# Mutating a minibinder against GldH

The target is the gliding motility lipoprotein GldH from Portibacter.

Target sequence: MRKWIGFSLLVFLIACNNDVYYKQSYAIPSSGWEYDTPATFEFNVDDLETYFDLILDVDHSIDYVYENTYVKIHTTFPSGEKITDQVSLQLADDLDQWEGKCSGTNCTVSILLQNRVFFKEAGKHIIEIEQFNRVEPLMGINSLELKIVNAEK

Starting minibinder: MKKRELKAELRAFAEEHGLEIEEQESLIKLRGPRRSVSVGIMARRGEVLVVDLWIKAAGEEETVVLIEPPYAEETLAYLKRVFAEEAQ

Structure prediction before any mutation:
Amino acid sequence: MRKWIGFSLLVFLIACNNDVYYKQSYAIPSSGWEYDTPATFEFNVDDLETYFDLILDVDHSIDYVYENTYVKIHTTFPSGEKITDQVSLQLADDLDQWEGKCSGTNCTVSILLQNRVFFKEAGKHIIEIEQFNRVEPLMGINSLELKIVNAEK
Amino acid sequence: MKKRELKAELRAFAEEHGLEIEEQESLIKLRGPRRSVSVGIMARRGEVLVVDLWIKAAGEEETVVLIEPPYAEETLAYLKRVFAEEAQ
């Protein structure tokens, strides 16, 4: 009986650690999301050989007014090079159905930002996500979570 | 107006004027030789509520224009002016 319990715990612990390379949440103030307060994510890269998926989980209120949220995503590489992408984060479809999973007053949608990519530089990366809608503050976005996961598994 | 109807107008405009087009669900980029415009659409239930134009010319700061209804006519009128200068 004790040998069975110990074996099961070891297997469970190993399985939990294999897929996630990086995960961090950024909370948006309840007063709303301002232009000047980008969600900021910093991570160090030491693996240039693995394919990764970059996933953004958006937690939003069921009372959010629009189908989408515009963001600019600024990436600063260890070399100091910076790129910017304009992205529409789709939260609902044209029939006003939320894309994410809703529970109570909140919904969470997972948005694939990058599919099966390599990091080309080792070192510290900074990703800054700013809203650029014509509404300030933007109400109803509760948090963003950036996940970097092993795409080979 | 429906978001999908505005998007169809933008595709037709790009084809007519030989512009490159890159589409996301609610963000449409049109590119000419020297200028580009990002058309941002905010919608609810597929109905357009806001249209922004984000206009970039080489070496210049980005300009933002809020479009007044009627959305299709006013958007296309602005796009015609922006890209007409490249035909000269």
């Amino acid at each position: 009986m004790r040998k069975w319990i110990g074996f099961s715990l070891l297997v469970f612990l190993i399985a939990c650690n294999n897929d996630v390379y990086y995960k961090q949440s950024y909370a948006i103030p309840s007063s709303g999301w301002e232009y000047d307060t980008p969600a900021t994510f910093e991570f160090n890269v030491d693996d240039l050989e693995t394919y990764f998926d970059l996933i953004l989980d958006v937690d939003h209120s069921i009372d959010y007014v629009y189908e989408n949220t515009y963001v600019k995503i600024h990436t600063t590489f260890p070399s100091g090079e910076k790129i910017t992408d304009q992205v529409s984060l789709q939260l609902a479809d044209d029939l006003d159905q939320w894309e994410g999973k809703c529970s109570g007053t909140n919904c969470t949608v997972s948005i694939l930002l990058q599919n099966r990519v390599f990091f080309k530089e080792a070192g510290k990366h900074i990703i800054e996500i700013e809203q650029f809608n014509r509404v300030e503050p933007l109400m109803g976005i509760n948090s963003l979570e950036l996940k970097i996961v092993n795409a080979e598994k | 107006m429906k978001k999908r109807e505005l998007k169809a107008e933008l595709r037709a405009f790009a084809e007519e004027h030989g512009l490159e087009i890159e589409e996301q669900e609610s963000l449409i980029k049109l590119r000419g030789p020297r200028r580009s415009v990002s058309v941002g659409i905010m919608a609810r239930r597929g109905e357009v509520l806001v249209v922004d134009l984000w206009i970039k010319a080489a070496g210049e700061e980005e300009t933002v224009v809020l479009i007044e209804p009627p959305y299709a006519e006013e958007t296309l009128a602005y796009l015609k002016r922006v890209f007409a200068e490249e035909a000269q």

Every structure and binding outcome discussed here comes from computational prediction rather than measurement.

## 1. W54F

W54F is expected to enhance affinity greatly. In the binder's fourth strand, Trp54 rests against target Phe132, whereas Phe54 reaches both Phe132 and Tyr70. Target Tyr70 also changes partners, gaining a hydrogen bond from binder Asp52 while losing binder Leu27 and the Ile41 backbone. The smaller ring probably fits this aromatic patch better. This mutant becomes the working design.

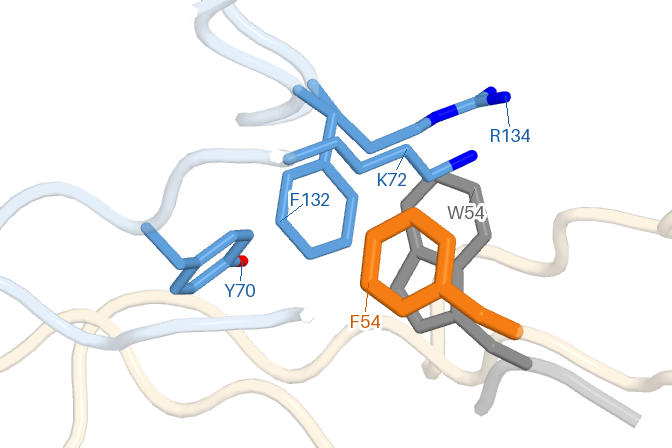
W54F near target Tyr70, Lys72, Phe132 and Arg134, with the old side chain in gray, the new one in orange and target residues in blue. In every panel, a dashed line is a polar contact in that particular model; the discussion ignores those that don't recur across predictions.

## 2. E62I

With E62I, the mutant is a far poorer predicted binder. Glu62, in a binder loop, forms a salt bridge with target Lys72 and a hydrogen bond with Gln86. Isoleucine can do neither, which may be why the prediction finds no reliable binding arrangement. Glu62 stays.

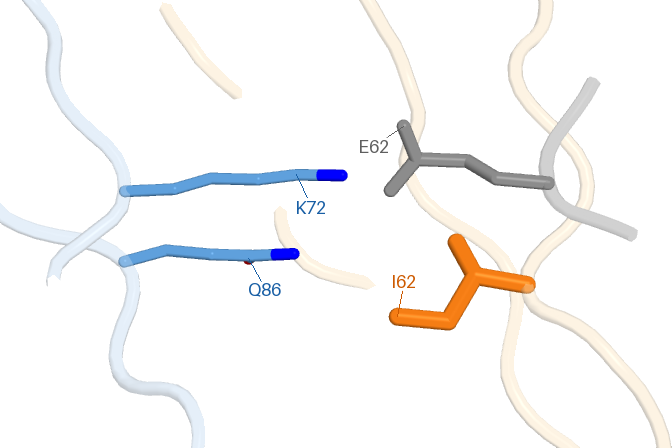
E62I beside target Lys72 and Gln86.

## 3. Q24N, I41T and F54I

Together, Q24N, I41T and F54I are predicted to impair binding severely. Binder loop residue Gln24 hydrogen-bonds to the backbone of target Gln86 and Ser88 and lies against Val87, while the shorter Asn24 only grazes Ser88. Binder Thr41 keeps the backbone bond to target Asn68. Binder Ile54 retains target Phe132 but trades Tyr70 for Gln86. Lost reach at 24 and the missing ring at 54 are both plausible causes, and none of the three mutations is kept.

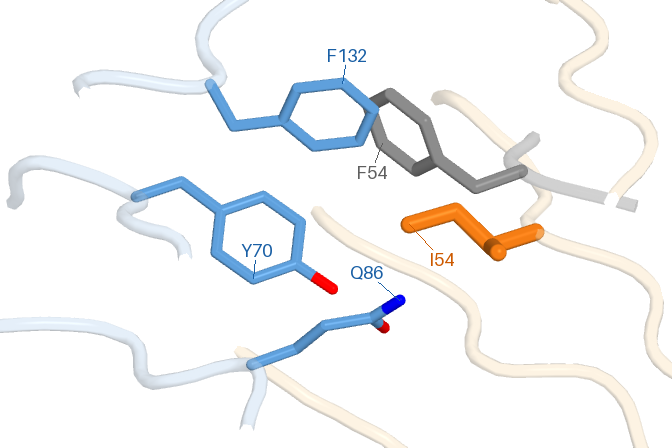
F54I with target Tyr70, Gln86 and Phe132.

## 4. G46Y

G46Y is computed to be unfavorable. The backbone of binder Gly46 hydrogen-bonds to target Glu67 and Asp94. Tyr46 still bonds to the Asp94 backbone and leans on Asp94 and Leu95, but the Glu67 link disappears. Glycine's compactness and flexibility may let this loop sit closer to the target, and it is retained.

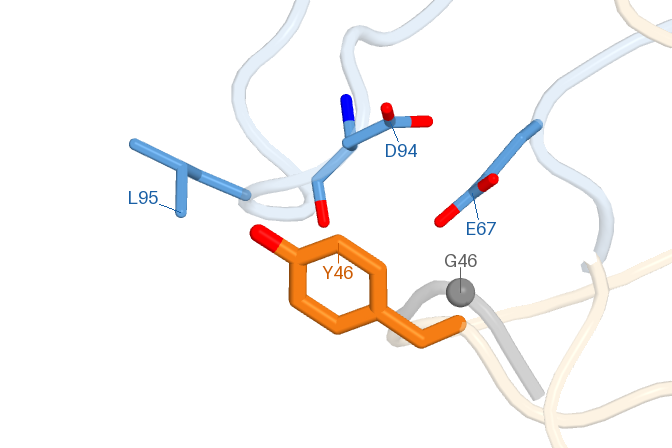
G46Y next to target Glu67, Asp94 and Leu95.

## 5. D52E

D52E is expected to hurt a great deal. In the binder's fourth strand, Asp52 hydrogen-bonds to target Tyr70 and lies against Arg134. Glu52 keeps both interactions and adds a salt bridge and a backbone hydrogen bond with Arg134, so the contacts do not explain the result. Perhaps the longer side chain fits only with strain. The working design keeps aspartate.

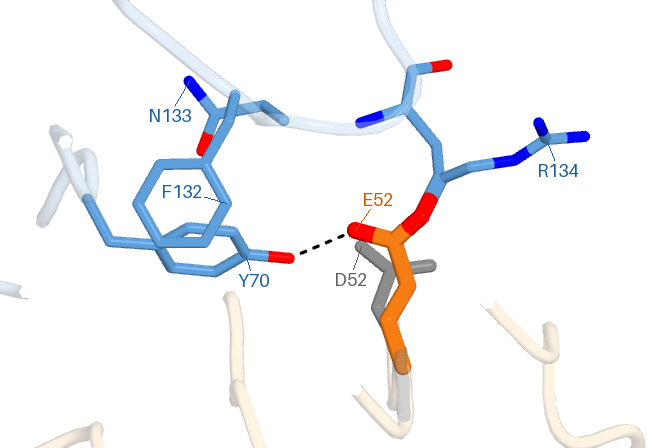
D52E among target Tyr70, Phe132, Asn133 and Arg134.

## 6. S26N and A43Q

Combining S26N with A43Q is expected to reduce affinity. Like the serine it replaces, binder Asn26 touches target Asn68 and hydrogen-bonds to Gln90, and it adds a bond to Asn68. Binder Gln43 preserves the backbone pairing with target Glu67 and engages that residue with its side chain too. However, binder Lys3 loses its salt bridge to Glu67, so the new bonds may come at the expense of an existing one. Both mutations are dropped.

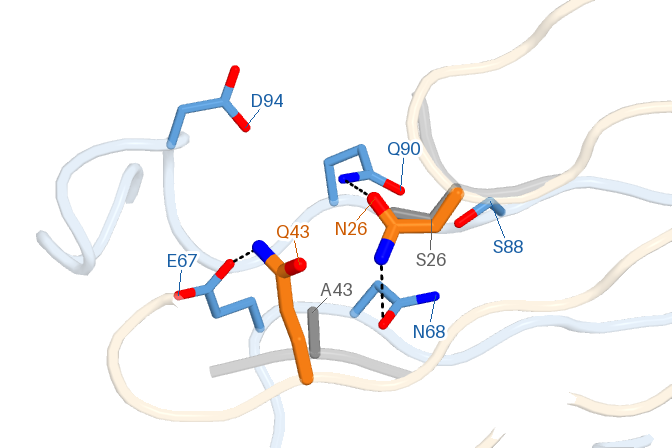
S26N and A43Q with target Glu67, Asn68, Ser88, Gln90 and Asp94.

## 7. M42L and R45S

The pair M42L and R45S is predicted to improve binding. In the binder's third strand, Leu42 keeps methionine's contacts with target Tyr66, Asn68, Tyr70 and Asn133, giving up only Thr69. In the following loop, Ser45 replaces arginine's salt bridge to target Asp96 with side-chain and backbone hydrogen bonds, and still holds Glu67 through its backbone. Both new side chains have less freedom to lose on binding, which could help, though their contributions cannot be separated. Both enter the working design.

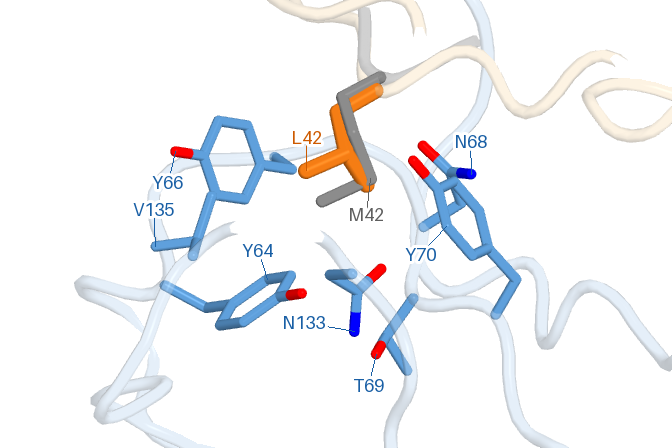
M42L surrounded by target Tyr64, Tyr66, Asn68, Thr69, Tyr70, Asn133 and Val135.

## 8. L42H

L42H gives a poorer predicted binder. Binder His42 touches the same target residues as leucine and adds hydrogen bonds to Asn68, Tyr70 and Asn133. Those bonds may not repay the cost of stripping water from a polar ring in a site flanked by tyrosines. Leu42 remains.

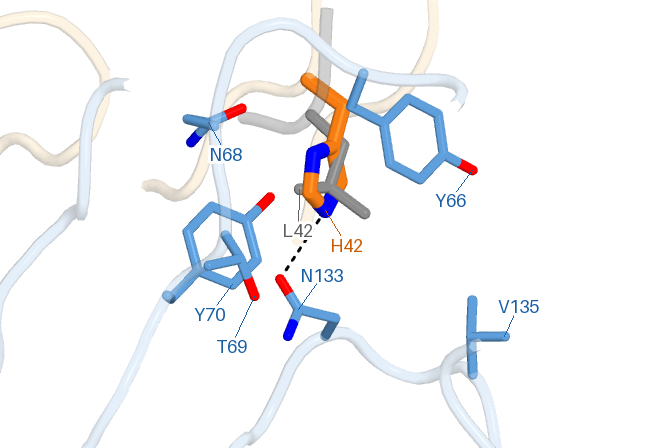
L42H amid target Tyr66, Asn68, Thr69, Tyr70, Asn133 and Val135.

## 9. D52E and E62L

D52E with E62L is computed to be strongly unfavorable. Binder Glu52 forms a salt bridge with target Arg134 but loses aspartate's hydrogen bonds to Tyr70 and the Arg134 backbone. Binder Leu62 merely brushes target Lys72 and Gln86, where glutamate makes polar bonds. The result agrees with the earlier single mutants at both positions, and the working design is unchanged.

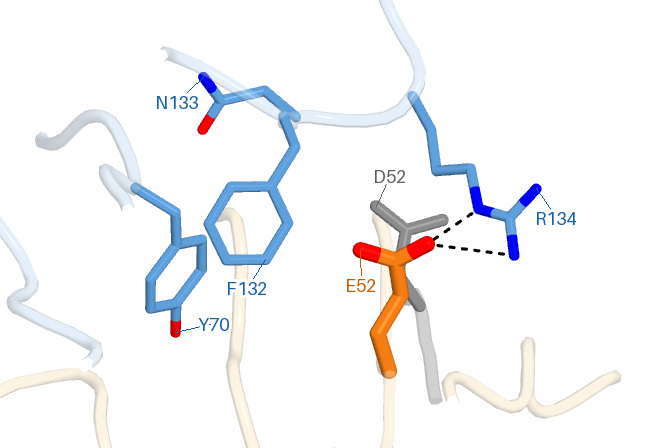
D52E alongside target Tyr70, Phe132, Asn133 and Arg134.

## 10. Q88R

Q88R leaves predicted affinity about the same. This is the binder's last residue, and neither glutamine nor arginine makes lasting contact with the target. Elsewhere, binder Arg44 gains a hydrogen bond to the backbone of target Tyr64, with no evident benefit. The mutation is not carried forward.

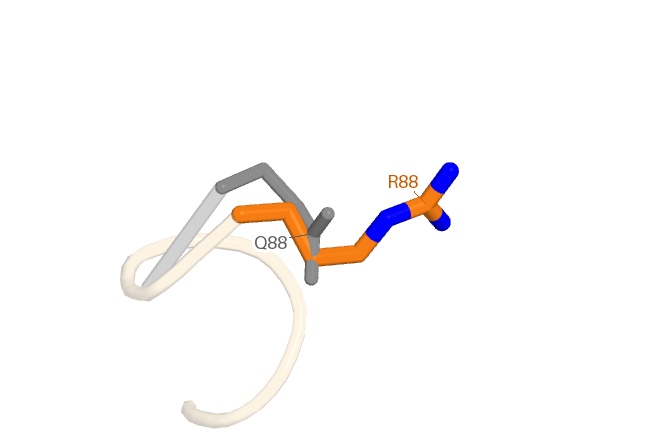
Q88R, with no target residue close enough to draw.

## 11. V82L

V82L is computed to be roughly neutral. Position 82 lies in the binder's second helix, where neither side chain engages the target, so a conservative swap has little to change. A new contact appears between binder Leu27 and target Phe132, but the working design keeps Val82.

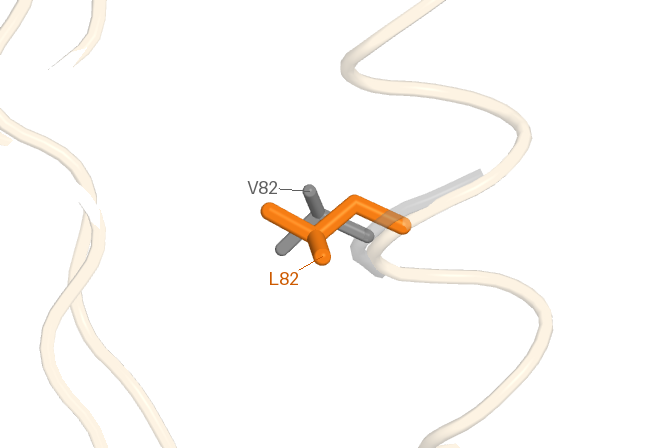
V82L, which has no target residue near enough to show.

## 12. I41W and V64Y

I41W plus V64Y is expected to hurt. Binder position 41 bonds to target Asn68 through its backbone, and tryptophan adds nothing to that. In the fifth strand, binder Val64 sits against target Arg134, while Tyr64 only skims Arg134 and Lys72. That looser fit may outweigh the new contacts from binder Lys29 to target Asp85 and Gln86, although Trp41 could also contribute. Neither mutation is adopted.

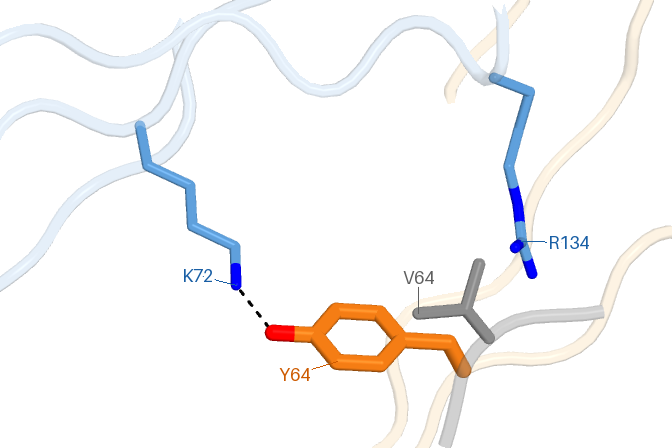
V64Y near target Lys72 and Arg134.

## 13. F54R and E62Y

Together, F54R and E62Y are expected to reduce affinity sharply. Binder Arg54 leaves target Tyr70 and Phe132 for Thr84 and Gln86, and binder Tyr62 makes no stable contact in place of glutamate's bonds to target Lys72 and Gln86. Binder Leu42 and Asp52 also lose hold of target Tyr70. Giving up the aromatic contacts, the salt bridge or both could explain the drop. The working design stands.

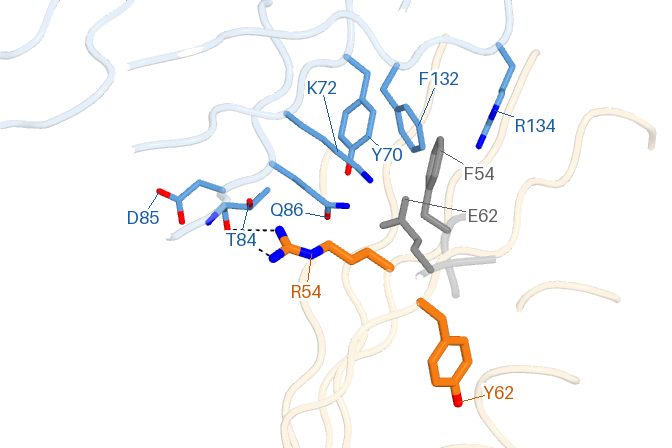
F54R and E62Y with target Tyr70, Lys72, Thr84, Asp85, Gln86, Phe132 and Arg134.

## 14. K3E and R44S

K3E with R44S is predicted to impair binding. From the binder's first helix, Lys3 forms salt bridges with target Glu67 and Asp94, while Glu3 instead puts a negative charge near Glu67. Binder position 44 has only marginal contact with target Val65, Glu67 and Asp96 as either arginine or serine. The charge reversal is the likelier cause, though it is not tested alone. Both mutations are discarded.

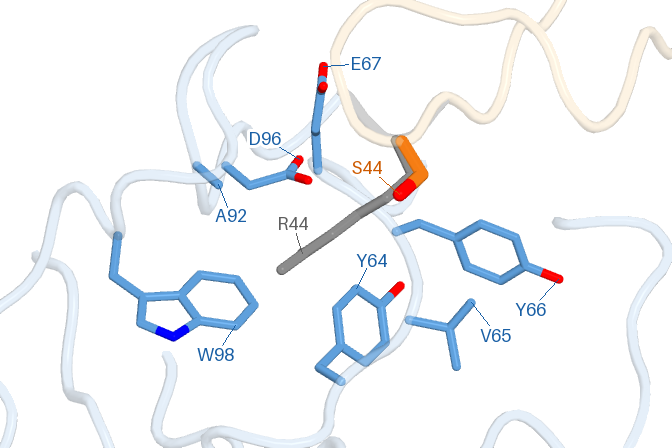
R44S near target Tyr64, Val65, Tyr66, Glu67, Ala92, Asp96 and Trp98.

## 15. V50Q, K56H and T75V

The mutant carrying V50Q, K56H and T75V is a better predicted binder. In the binder's fourth strand, Val50 has no persistent target contact, but the longer, polar Gln50 hydrogen-bonds to the backbone of target Arg134. Binder His56 comes just within reach of target Gln86, and helix position 75 stays out of the interface. Binder Leu27 also picks up target Phe132. The Gln50 bond is an appealing explanation, but no mutant isolates it. All three mutations join the working design.

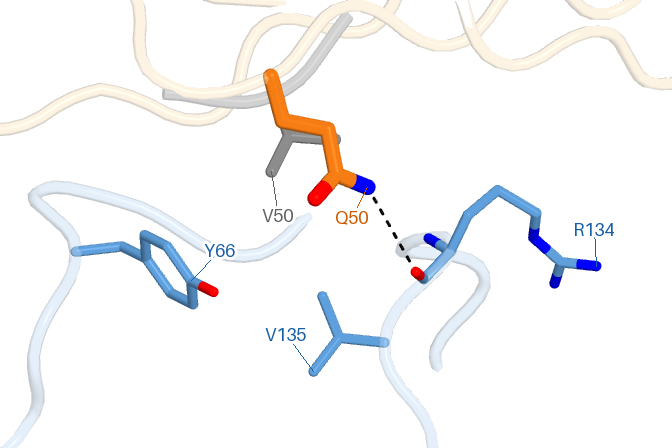
V50Q beside target Tyr66, Arg134 and Val135.

## The final design

The best design overall carries M42L, R45S, V50Q, W54F, K56H and T75V. It is a far better predicted binder than the starting sequence, and its interface is modelled with confidence.

Final sequence: MKKRELKAELRAFAEEHGLEIEEQESLIKLRGPRRSVSVGILARSGEVLQVDLFIHAAGEEETVVLIEPPYAEEVLAYLKRVFAEEAQ

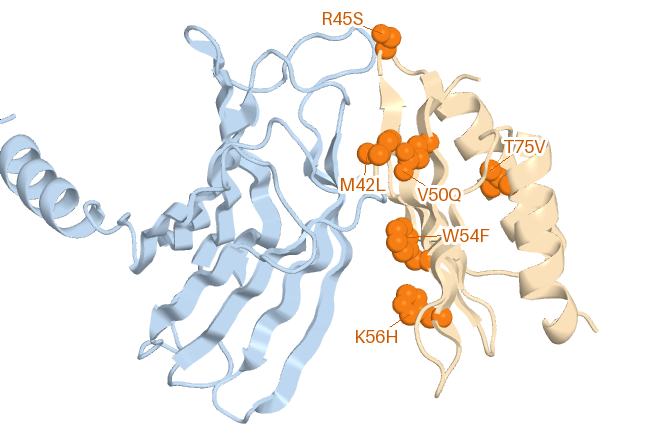
The whole final complex, with the target in pale blue, the binder in pale orange and the side chains that differ from the start as orange spheres.

## What GldH wants from a binder

The predictions favor moderately sized nonpolar side chains against the target's aromatic residues: phenylalanine at binder position 54 for Tyr70 and Phe132, and leucine at 42 for Tyr66 and Tyr70. Around them, they favor specific charged partners: binder Asp52 for target Tyr70 and Arg134, binder Glu62 for target Lys72, and probably binder Lys3 for target Glu67 and Asp94.

The modelled interface also relies on backbone hydrogen bonds from binder positions 41, 43, 45 and 46 to target Glu67, Asn68, Asp94 and Asp96, with glycine preferred to tyrosine at 46. Binder Gln24, Ser45, Gln50 and Val64 look worth keeping, though each is tested only alongside other mutations.

The predictions argue against lengthening Asp52, removing the charge at 62, placing histidine at 42, and probably against losing the ring at 54 or putting an acid near target Glu67. Extra hydrogen bonds do not by themselves improve predicted binding here, and the mutations at binder positions 82 and 88, away from the interface, make little difference.